The target is a thioesterase domain-containing protein from Alphaproteobacteria: MPSWGNILKRIEKGEMEKAPPHVTALNLYAGKLTVLEPGRIRYDWPVDPAYMNPVAVFGGYLATLADQTCSFALMTMLKDDQNFTTVDLQMHFFRPVTEGVLACEGHVLNVSKTQAYVEAVFTNGDGKLALKARAVERIIPA

The starting binder is a nanobody, numbered sequentially along its chain: QVQLVETGGGLVQPGGSLRLSCTASGFDFDHYLMTWYRQAPGKQRELVAVINSDDDYSNYTDSVRGRFTISRDNTKNMVYLQMNSLKPEDTAVYYCNVPADDSWGQGTQVTVSS

Predicted structure:
Amino acid sequence: MPSWGNILKRIEKGEMEKAPPHVTALNLYAGKLTVLEPGRIRYDWPVDPAYMNPVAVFGGYLATLADQTCSFALMTMLKDDQNFTTVDLQMHFFRPVTEGVLACEGHVLNVSKTQAYVEAVFTNGDGKLALKARAVERIIPA
Amino acid sequence: QVQLVETGGGLVQPGGSLRLSCTASGFDFDHYLMTWYRQAPGKQRELVAVINSDDDYSNYTDSVRGRFTISRDNTKNMVYLQMNSLKPEDTAVYYCNVPADDSWGQGTQVTVSS
Repeated sequence: MPSWGNILKRIEKGEMEKAPPHVTALNLYAGKLTVLEPGRIRYDWPVDPAYMNPVAVFGGYLATLADQTCSFALMTMLKDDQNFTTVDLQMHFFRPVTEGVLACEGHVLNVSKTQAYVEAVFTNGDGKLALKARAVERIIPA
Repeated sequence: QVQLVETGGGLVQPGGSLRLSCTASGFDFDHYLMTWYRQAPGKQRELVAVINSDDDYSNYTDSVRGRFTISRDNTKNMVYLQMNSLKPEDTAVYYCNVPADDSWGQGTQVTVSS
């Protein structure tokens, strides 16, 4: 049974030895979880040039970060007997991400027994909006 | 325009009770979860409690769990915080909030003092 609160606290502390394989493979521990509250998280990701195309950070990798950001926000609201799976992830890109630290904020908009609506908002280091994402999560038994 | 108006604060002795109210307008209230935050002097604003739109899913910060109860009335666009067994460390300005909005009201002062 997952203990979502314990998993998030380990991530906040940078304790990655028990992280799922995708966290390492996608370098998802490179940022820092700086806000951890029920329904609300902030993850500060230092821009890594390894994920850039000739213009900016690859949009697919930003979607990976958005999926994680939405998932972290939902995990703050889940009980230990609940699991979830993403059934929709929509991305809107407003500005390129090229340098500095990207502020990745996640907010649970609403949650029921079977479904959650979650938003991610990424802000560049200059304070300007880079992207928004909306996720729909199906909540299932663990 | 989102408007959130908090009421019900006051001065109370340790061990006492208060019920805070929040009147919400300017958004589709019954589609969003609602939160209570508090801010003590010289401290950052912290989350206290959260309740989903259907009033069947709630959570609390550890320091208030078992003492505070969040509730809502979707017919009146109201969210409430029942505060029992109040302690001096609960002294703060209390704010309600809807996610995806950065607007804050003036809040309502709760002071727990002998």

Every structure here is a model, and every verdict on binding is computed from that model rather than measured.

We begin with three swaps in the binder: His31Phe in CDR1, and Ser53Gly and Tyr57Ile in CDR2. His31 grazes the target's Leu109 and Asn110, Ser53 hydrogen-bonds to Asn110, and Tyr57 leans on target Met77. Predicted affinity rises, and this variant becomes the current lead. Phe31 lies against target Asn110 and Tyr117, its backbone bonding to Asn110. Gly53 keeps only the backbone bond, and Ile57 meets target Val111 and Ser112. Better nonpolar packing may explain the gain, though no single swap can claim it.

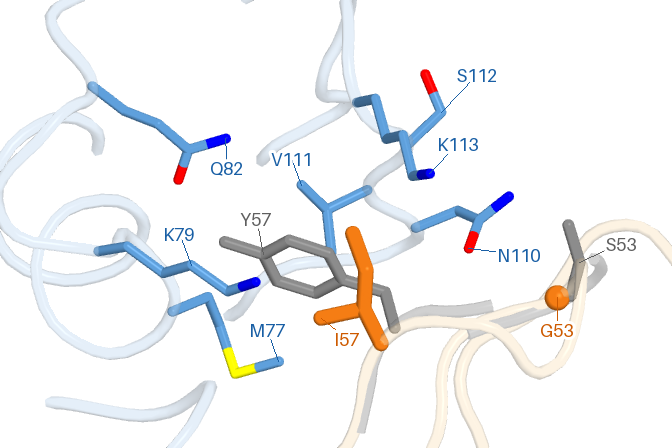
Tyr57Ile and Ser53Gly near target Met77, Asn110, Val111 and Ser112, with old side chains gray, new ones orange and target residues blue. Dashes in these pictures mark polar contacts in a single prediction; the discussion ignores those that don't recur across predictions.

Now take Leu33Phe with Asn52Tyr. Leu33 touches target Val108 and pairs backbone to backbone with Leu109, while Asn52 hydrogen-bonds to the backbone of target Val111. The calculation strongly disfavors this variant and finds no reliable binding geometry. Two aromatic rings may be too bulky so close to the target's strand.

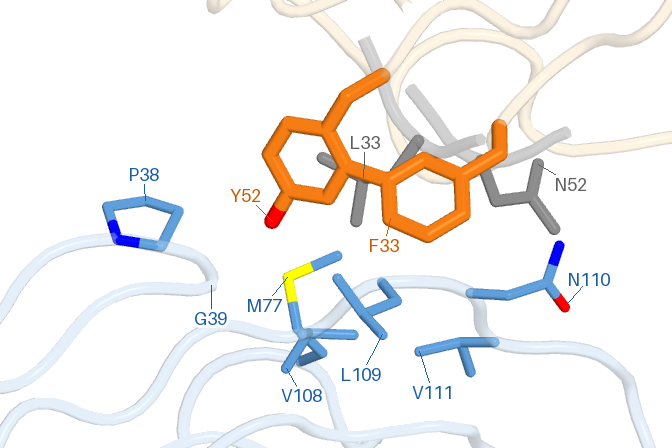
Leu33Phe and Asn52Tyr beside target Val108 through Val111.

Further along CDR2 come Ser58Thr and Asn59Val. Ser58 has no lasting contact, and Asn59 rests against target Pro38. The pair is expected to enhance affinity, and we carry both forward. Thr58 stays off the target, while Val59 reaches both Pro38 and Met77. Valine plausibly suits these nonpolar neighbors better than an amide does, even though the binder's Gly53 loses its backbone bond.

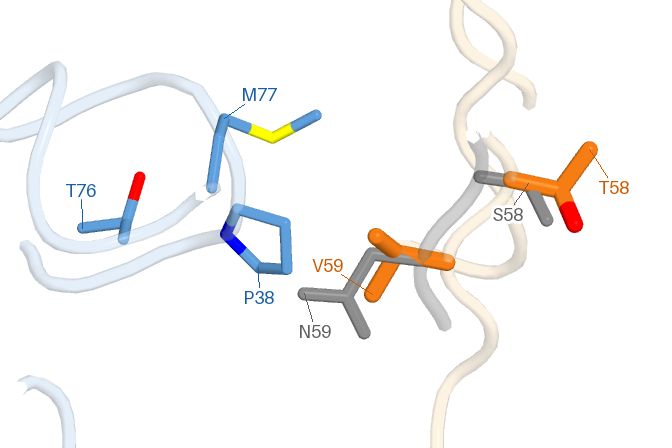
Asn59Val and Ser58Thr near target Pro38, Thr76 and Met77.

Ile57Asn replaces a side chain that sits against target Ser112 in the current lead. Predicted affinity falls sharply. Asn57 merely brushes target Met77, and new contacts between binder Pro99 and target His107 do not compensate. The smaller, polar residue apparently cannot replace isoleucine's packing.

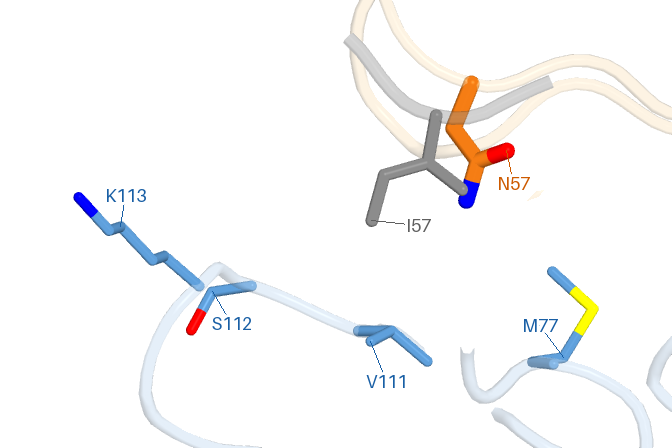
Ile57Asn near target Met77, Val111 and Ser112.

In CDR3, Asp101Ser changes a residue with no consistent target contact. Predicted affinity is essentially unchanged, so we keep the aspartate. Ser101 also stays clear, although binder Val50 now meets target Pro38. This charge seems to matter little.

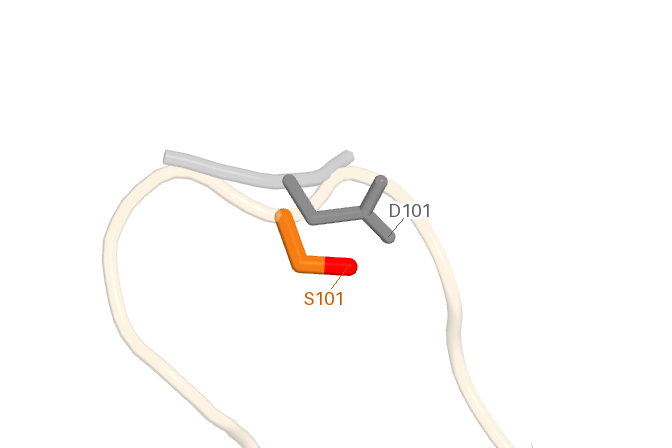
Asp101Ser, with no target residue close enough to draw.

Ile57Val trims one carbon from the side chain resting on target Ser112. This is expected to reduce affinity, though less than asparagine does. Val57 gives up Ser112 and only skims target Met77. Being nonpolar is evidently not enough here, and reach probably matters too.

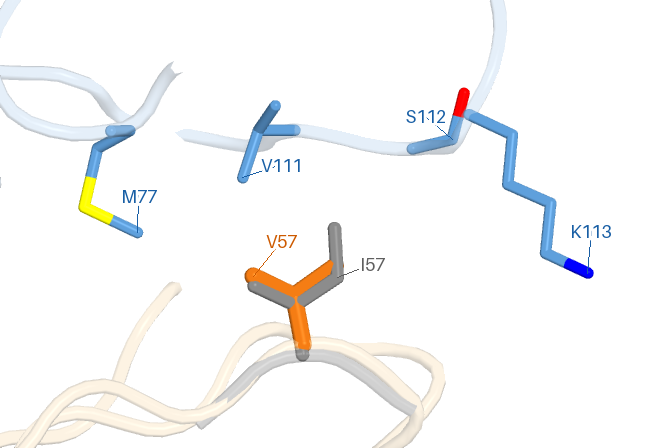
Ile57Val near target Met77, Val111 and Ser112.

Consider Phe31Leu, Leu33Phe and Asn52Pro together. Phe31 contacts target Leu109, Asn110 and Tyr117, Leu33 contacts Met77, Val108 and Leu109, and Asn52 bonds to the target's Val111 backbone. Predicted affinity falls steeply, and the model cannot place the binder with confidence. Proline lacks asparagine's hydrogen-bonding side chain, but either CDR1 swap could also be responsible.

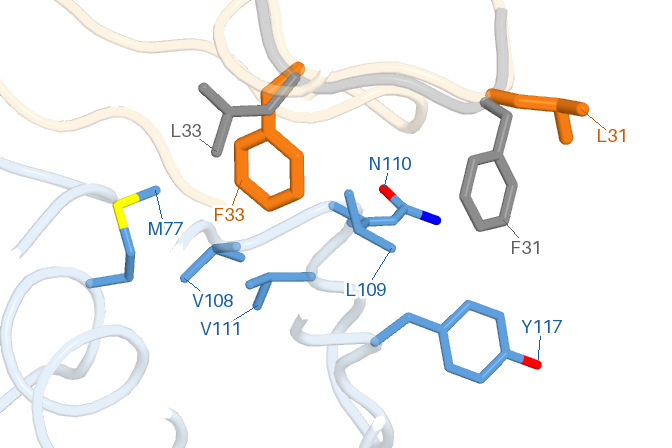
Leu33Phe and Phe31Leu near target Met77, Val108, Leu109, Asn110 and Tyr117.

Asp30Ser removes a charge from a CDR1 position that makes no regular contact with the target. The calculation favors it, and it joins the current lead. Ser30 makes no regular contact either, so the contacts do not explain the gain.

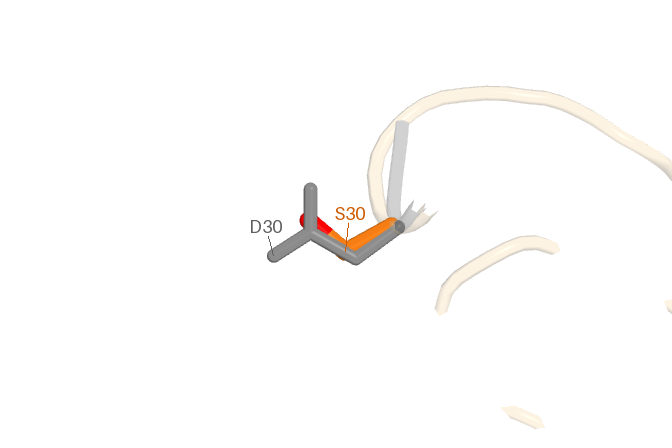
Asp30Ser, with no target residue within drawing range.

Phe31His, Ile57Tyr and Val59Asn restore three starting residues. They replace Phe31 against target Leu109, Asn110 and Tyr117, Ile57 against Ser112, and Val59 against Pro38 and Met77. The variant is heavily disfavored by the calculation, with no trustworthy docked structure. The three nonpolar side chains probably matter as a group, at least alongside the other swaps we have kept.

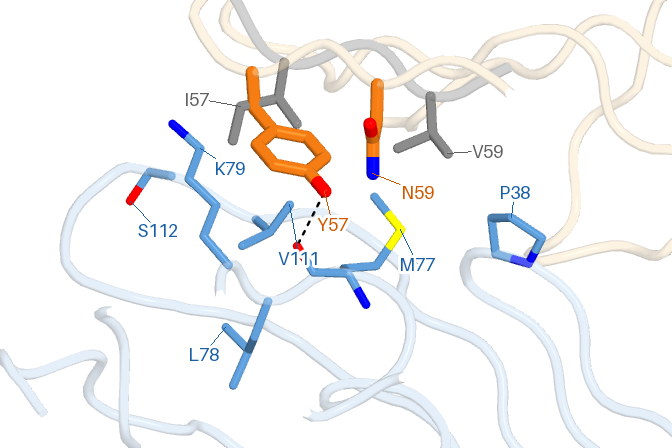
Ile57Tyr and Val59Asn near target Pro38, Met77, Val111 and Ser112.

Next are Asp55Gly in CDR2 and Ala100Gly in CDR3. Asp55 stays off the target, while Ala100 touches target His107. Predicted affinity rises, giving us a new current lead. Gly55 makes no stable contact and Gly100 hardly reaches His107. Elsewhere, binder Leu33 gains packing with target Leu109 as Phe31 loses it, Asn52 settles against target Val111, and Gly53 regains its bond to target Asn110. Perhaps the glycines let the loops seat better along the strand.

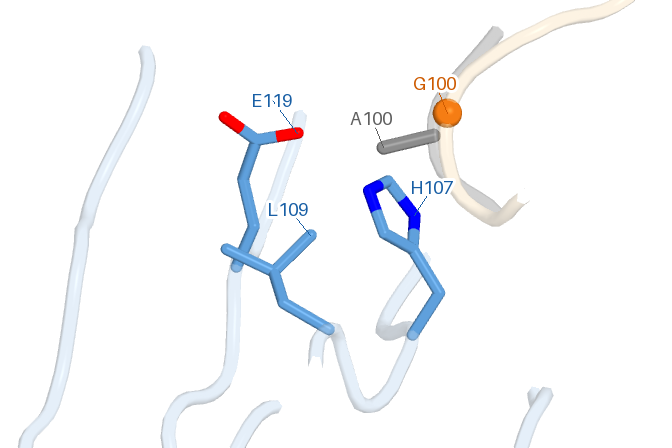
Ala100Gly near target His107, Leu109 and Glu119.

Tyr32Val and Ile57Glu alter a ring lying on target Leu109 and a side chain lying on Val111 and Ser112. Together they are expected to reduce affinity greatly. Glu57 forms a salt bridge with target Lys79, but Val32 scarcely reaches Leu109, and binder Phe31, Leu33 and Asn52 each lose a packing contact. One charge pair seems a poor exchange for that much close fit.

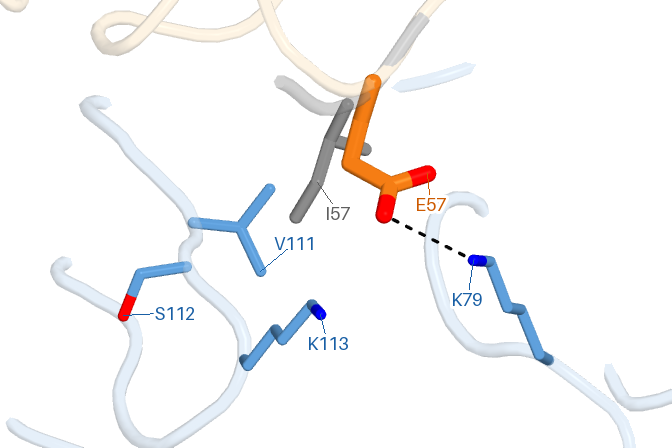
Ile57Glu near target Lys79, Val111 and Ser112.

With Asn52Gly and Ile57Leu, we change two residues that touch target Val111. Asn52 also bonds to its backbone, and Ile57 extends to target Ser112. Predicted affinity falls a long way. Gly52 loses the hydrogen bond, and Leu57 keeps Val111 but not Ser112. The missing amide and the altered branching could both contribute.

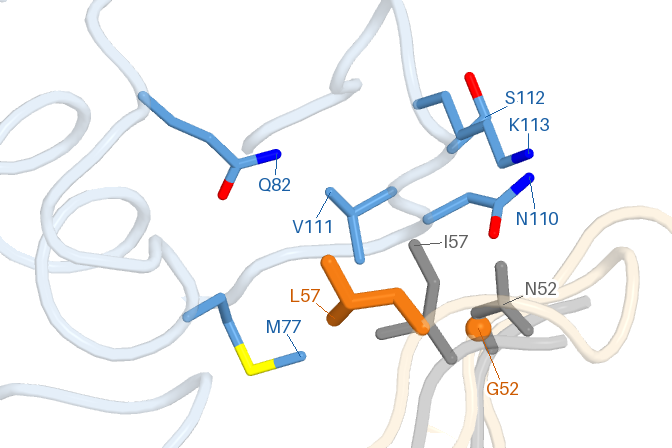
Ile57Leu and Asn52Gly near target Asn110, Val111 and Ser112.

Another variant combines Phe31Tyr, Tyr32Met and Pro99His. Phe31 rests on target Tyr117, Tyr32 on Leu109, and Pro99 across His107, Val108 and Leu109. The calculation disfavors it by a wide margin. Tyr31 keeps the backbone bond to target Asn110 but leaves Tyr117, while Met32 still touches Leu109. His99 trades proline's packing for contact with target Gly39 and hydrogen bonds to the Gly39 and Val108 backbones. Again, new polar bonds appear not to repay lost packing.

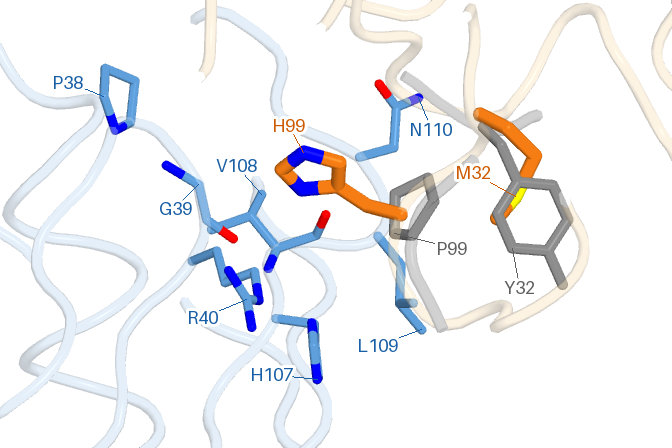
Pro99His and Tyr32Met near target Gly39, His107, Val108 and Leu109.

Phe31Leu, Gly53Tyr and Gly100Asn span all three loops. Phe31 contacts target Tyr117, the Phe31 and Gly53 backbones bond to target Asn110, and Gly100 grazes target His107. Predicted affinity falls markedly, and no dependable complex emerges. Losing the ring at 31 or crowding the glycine sites could be the cause.

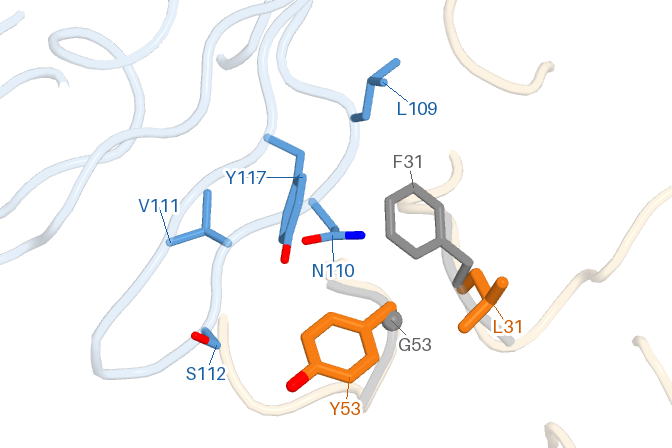
Phe31Leu and Gly53Tyr near target Leu109, Asn110 and Tyr117.

Now try Leu33Val, Gly53Phe and Gly100His. Leu33 fits against target Val108 and Leu109, Gly53 bonds to target Asn110, and Gly100 lightly touches target His107. This set is expected to reduce affinity severely, and the binder's placement becomes uncertain. Valine may be too short or the new rings too large, and we cannot separate those possibilities.

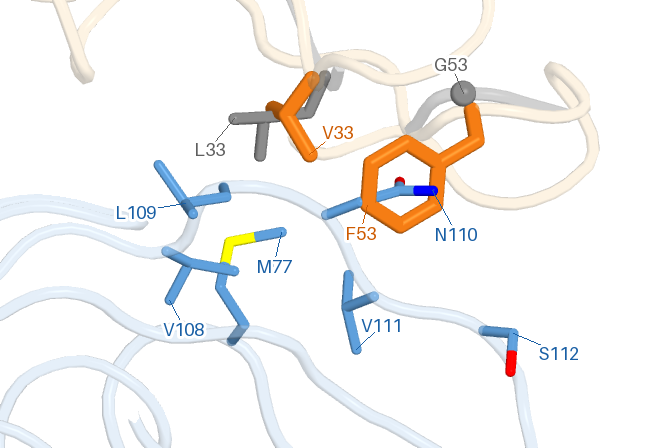
Leu33Val and Gly53Phe, laid onto the current lead's pose, near target Val108 through Val111.

Val50Met and Asn52Gln lengthen two CDR2 side chains. Val50 only brushes target Pro38 and Met77, while Asn52 packs and bonds with target Val111. The pair is strongly disfavored by the calculation. Met50 does engage Pro38 and Met77, and Gln52 keeps both interactions with Val111. But binder Gly53 loses its bond to Asn110, Ile57 leaves Ser112, and Val59 leaves Met77. The extra length may push the rest of the loop away.

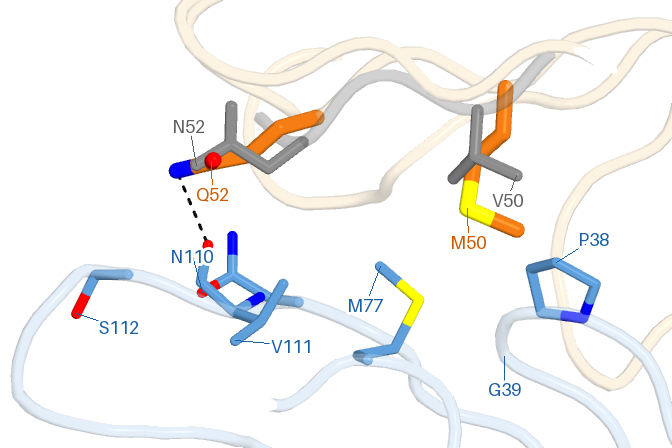
Asn52Gln and Val50Met near target Pro38, Met77 and Val111.

Gly53Gln adds a side chain where the binder's backbone bonds to target Asn110. Predicted affinity holds about level, and glycine stays. Gln53 lies against Asn110 and bonds to the target's Val111 backbone, while the glycine's bond and Asn52's packing with Val111 disappear. The gains and losses seem to cancel, so this position need not be tiny.

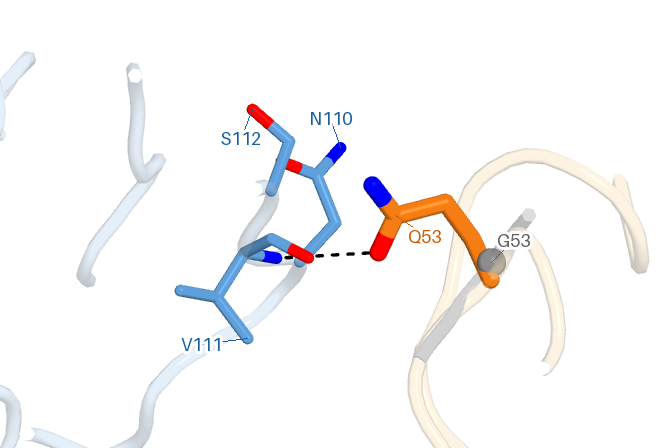
Gly53Gln beside target Asn110, Val111 and Ser112.

Leu33Phe, on its own, enlarges the residue that touches target Val108 and Leu109 and pairs with the Leu109 backbone. Predicted affinity falls sharply. The backbone bond survives, but the ring meets target Gly39 and Met77 instead of Val108 and Leu109. Phenylalanine probably does not fit leucine's place, which may also help explain the two earlier variants carrying it.

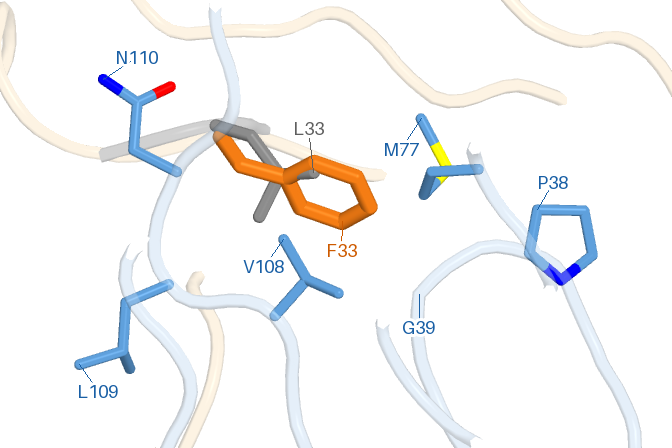
Leu33Phe near target Gly39, Met77, Val108 and Leu109.

The best design overall carries Asp30Ser, His31Phe, Ser53Gly, Asp55Gly, Tyr57Ile, Ser58Thr, Asn59Val and Ala100Gly. Its interface is confidently modeled, and its predicted affinity is far above that of the starting nanobody.

Its sequence is: QVQLVETGGGLVQPGGSLRLSCTASGFDFSFYLMTWYRQAPGKQRELVAVINGDGDITVYTDSVRGRFTISRDNTKNMVYLQMNSLKPEDTAVYYCNVPGDDSWGQGTQVTVSS

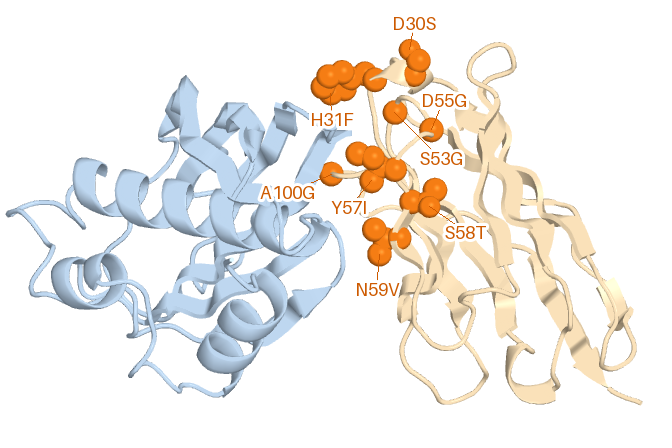
The final complex, target pale blue and binder pale orange, with side chains that differ from the start as orange spheres.

So what does this target want? The predictions favor a binder that follows the strand from target His107 to Val111, with backbone hydrogen bonds flanked by closely fitted side chains. The clearest preferences, supported by single swaps, are leucine at binder position 33, against target Val108 and Leu109, and isoleucine at 57, against target Val111 and Ser112.

Combined swaps point, less certainly, to phenylalanine at 31 for target Tyr117, tyrosine at 32 and proline at 99 around target Leu109, and a short amide at 52 for the target's Val111 backbone. They also favor nonpolar valine at 59 for target Pro38 and Met77. Nearby, the unchanged framework residue Leu47 rests on target Glu37 and Pro38, and binder Tyr37 hydrogen-bonds to Glu37. At the edges, the calculation favors serine at 30 and the glycine pair at 55 and 100, and it tolerates glutamine at 53 or serine at 101.

The predictions argue against phenylalanine at 33, a shorter or polar residue at 57, and lengthening 50 and 52 together. Above all, they disfavor giving up snug packing to gain a salt bridge or extra hydrogen bonds.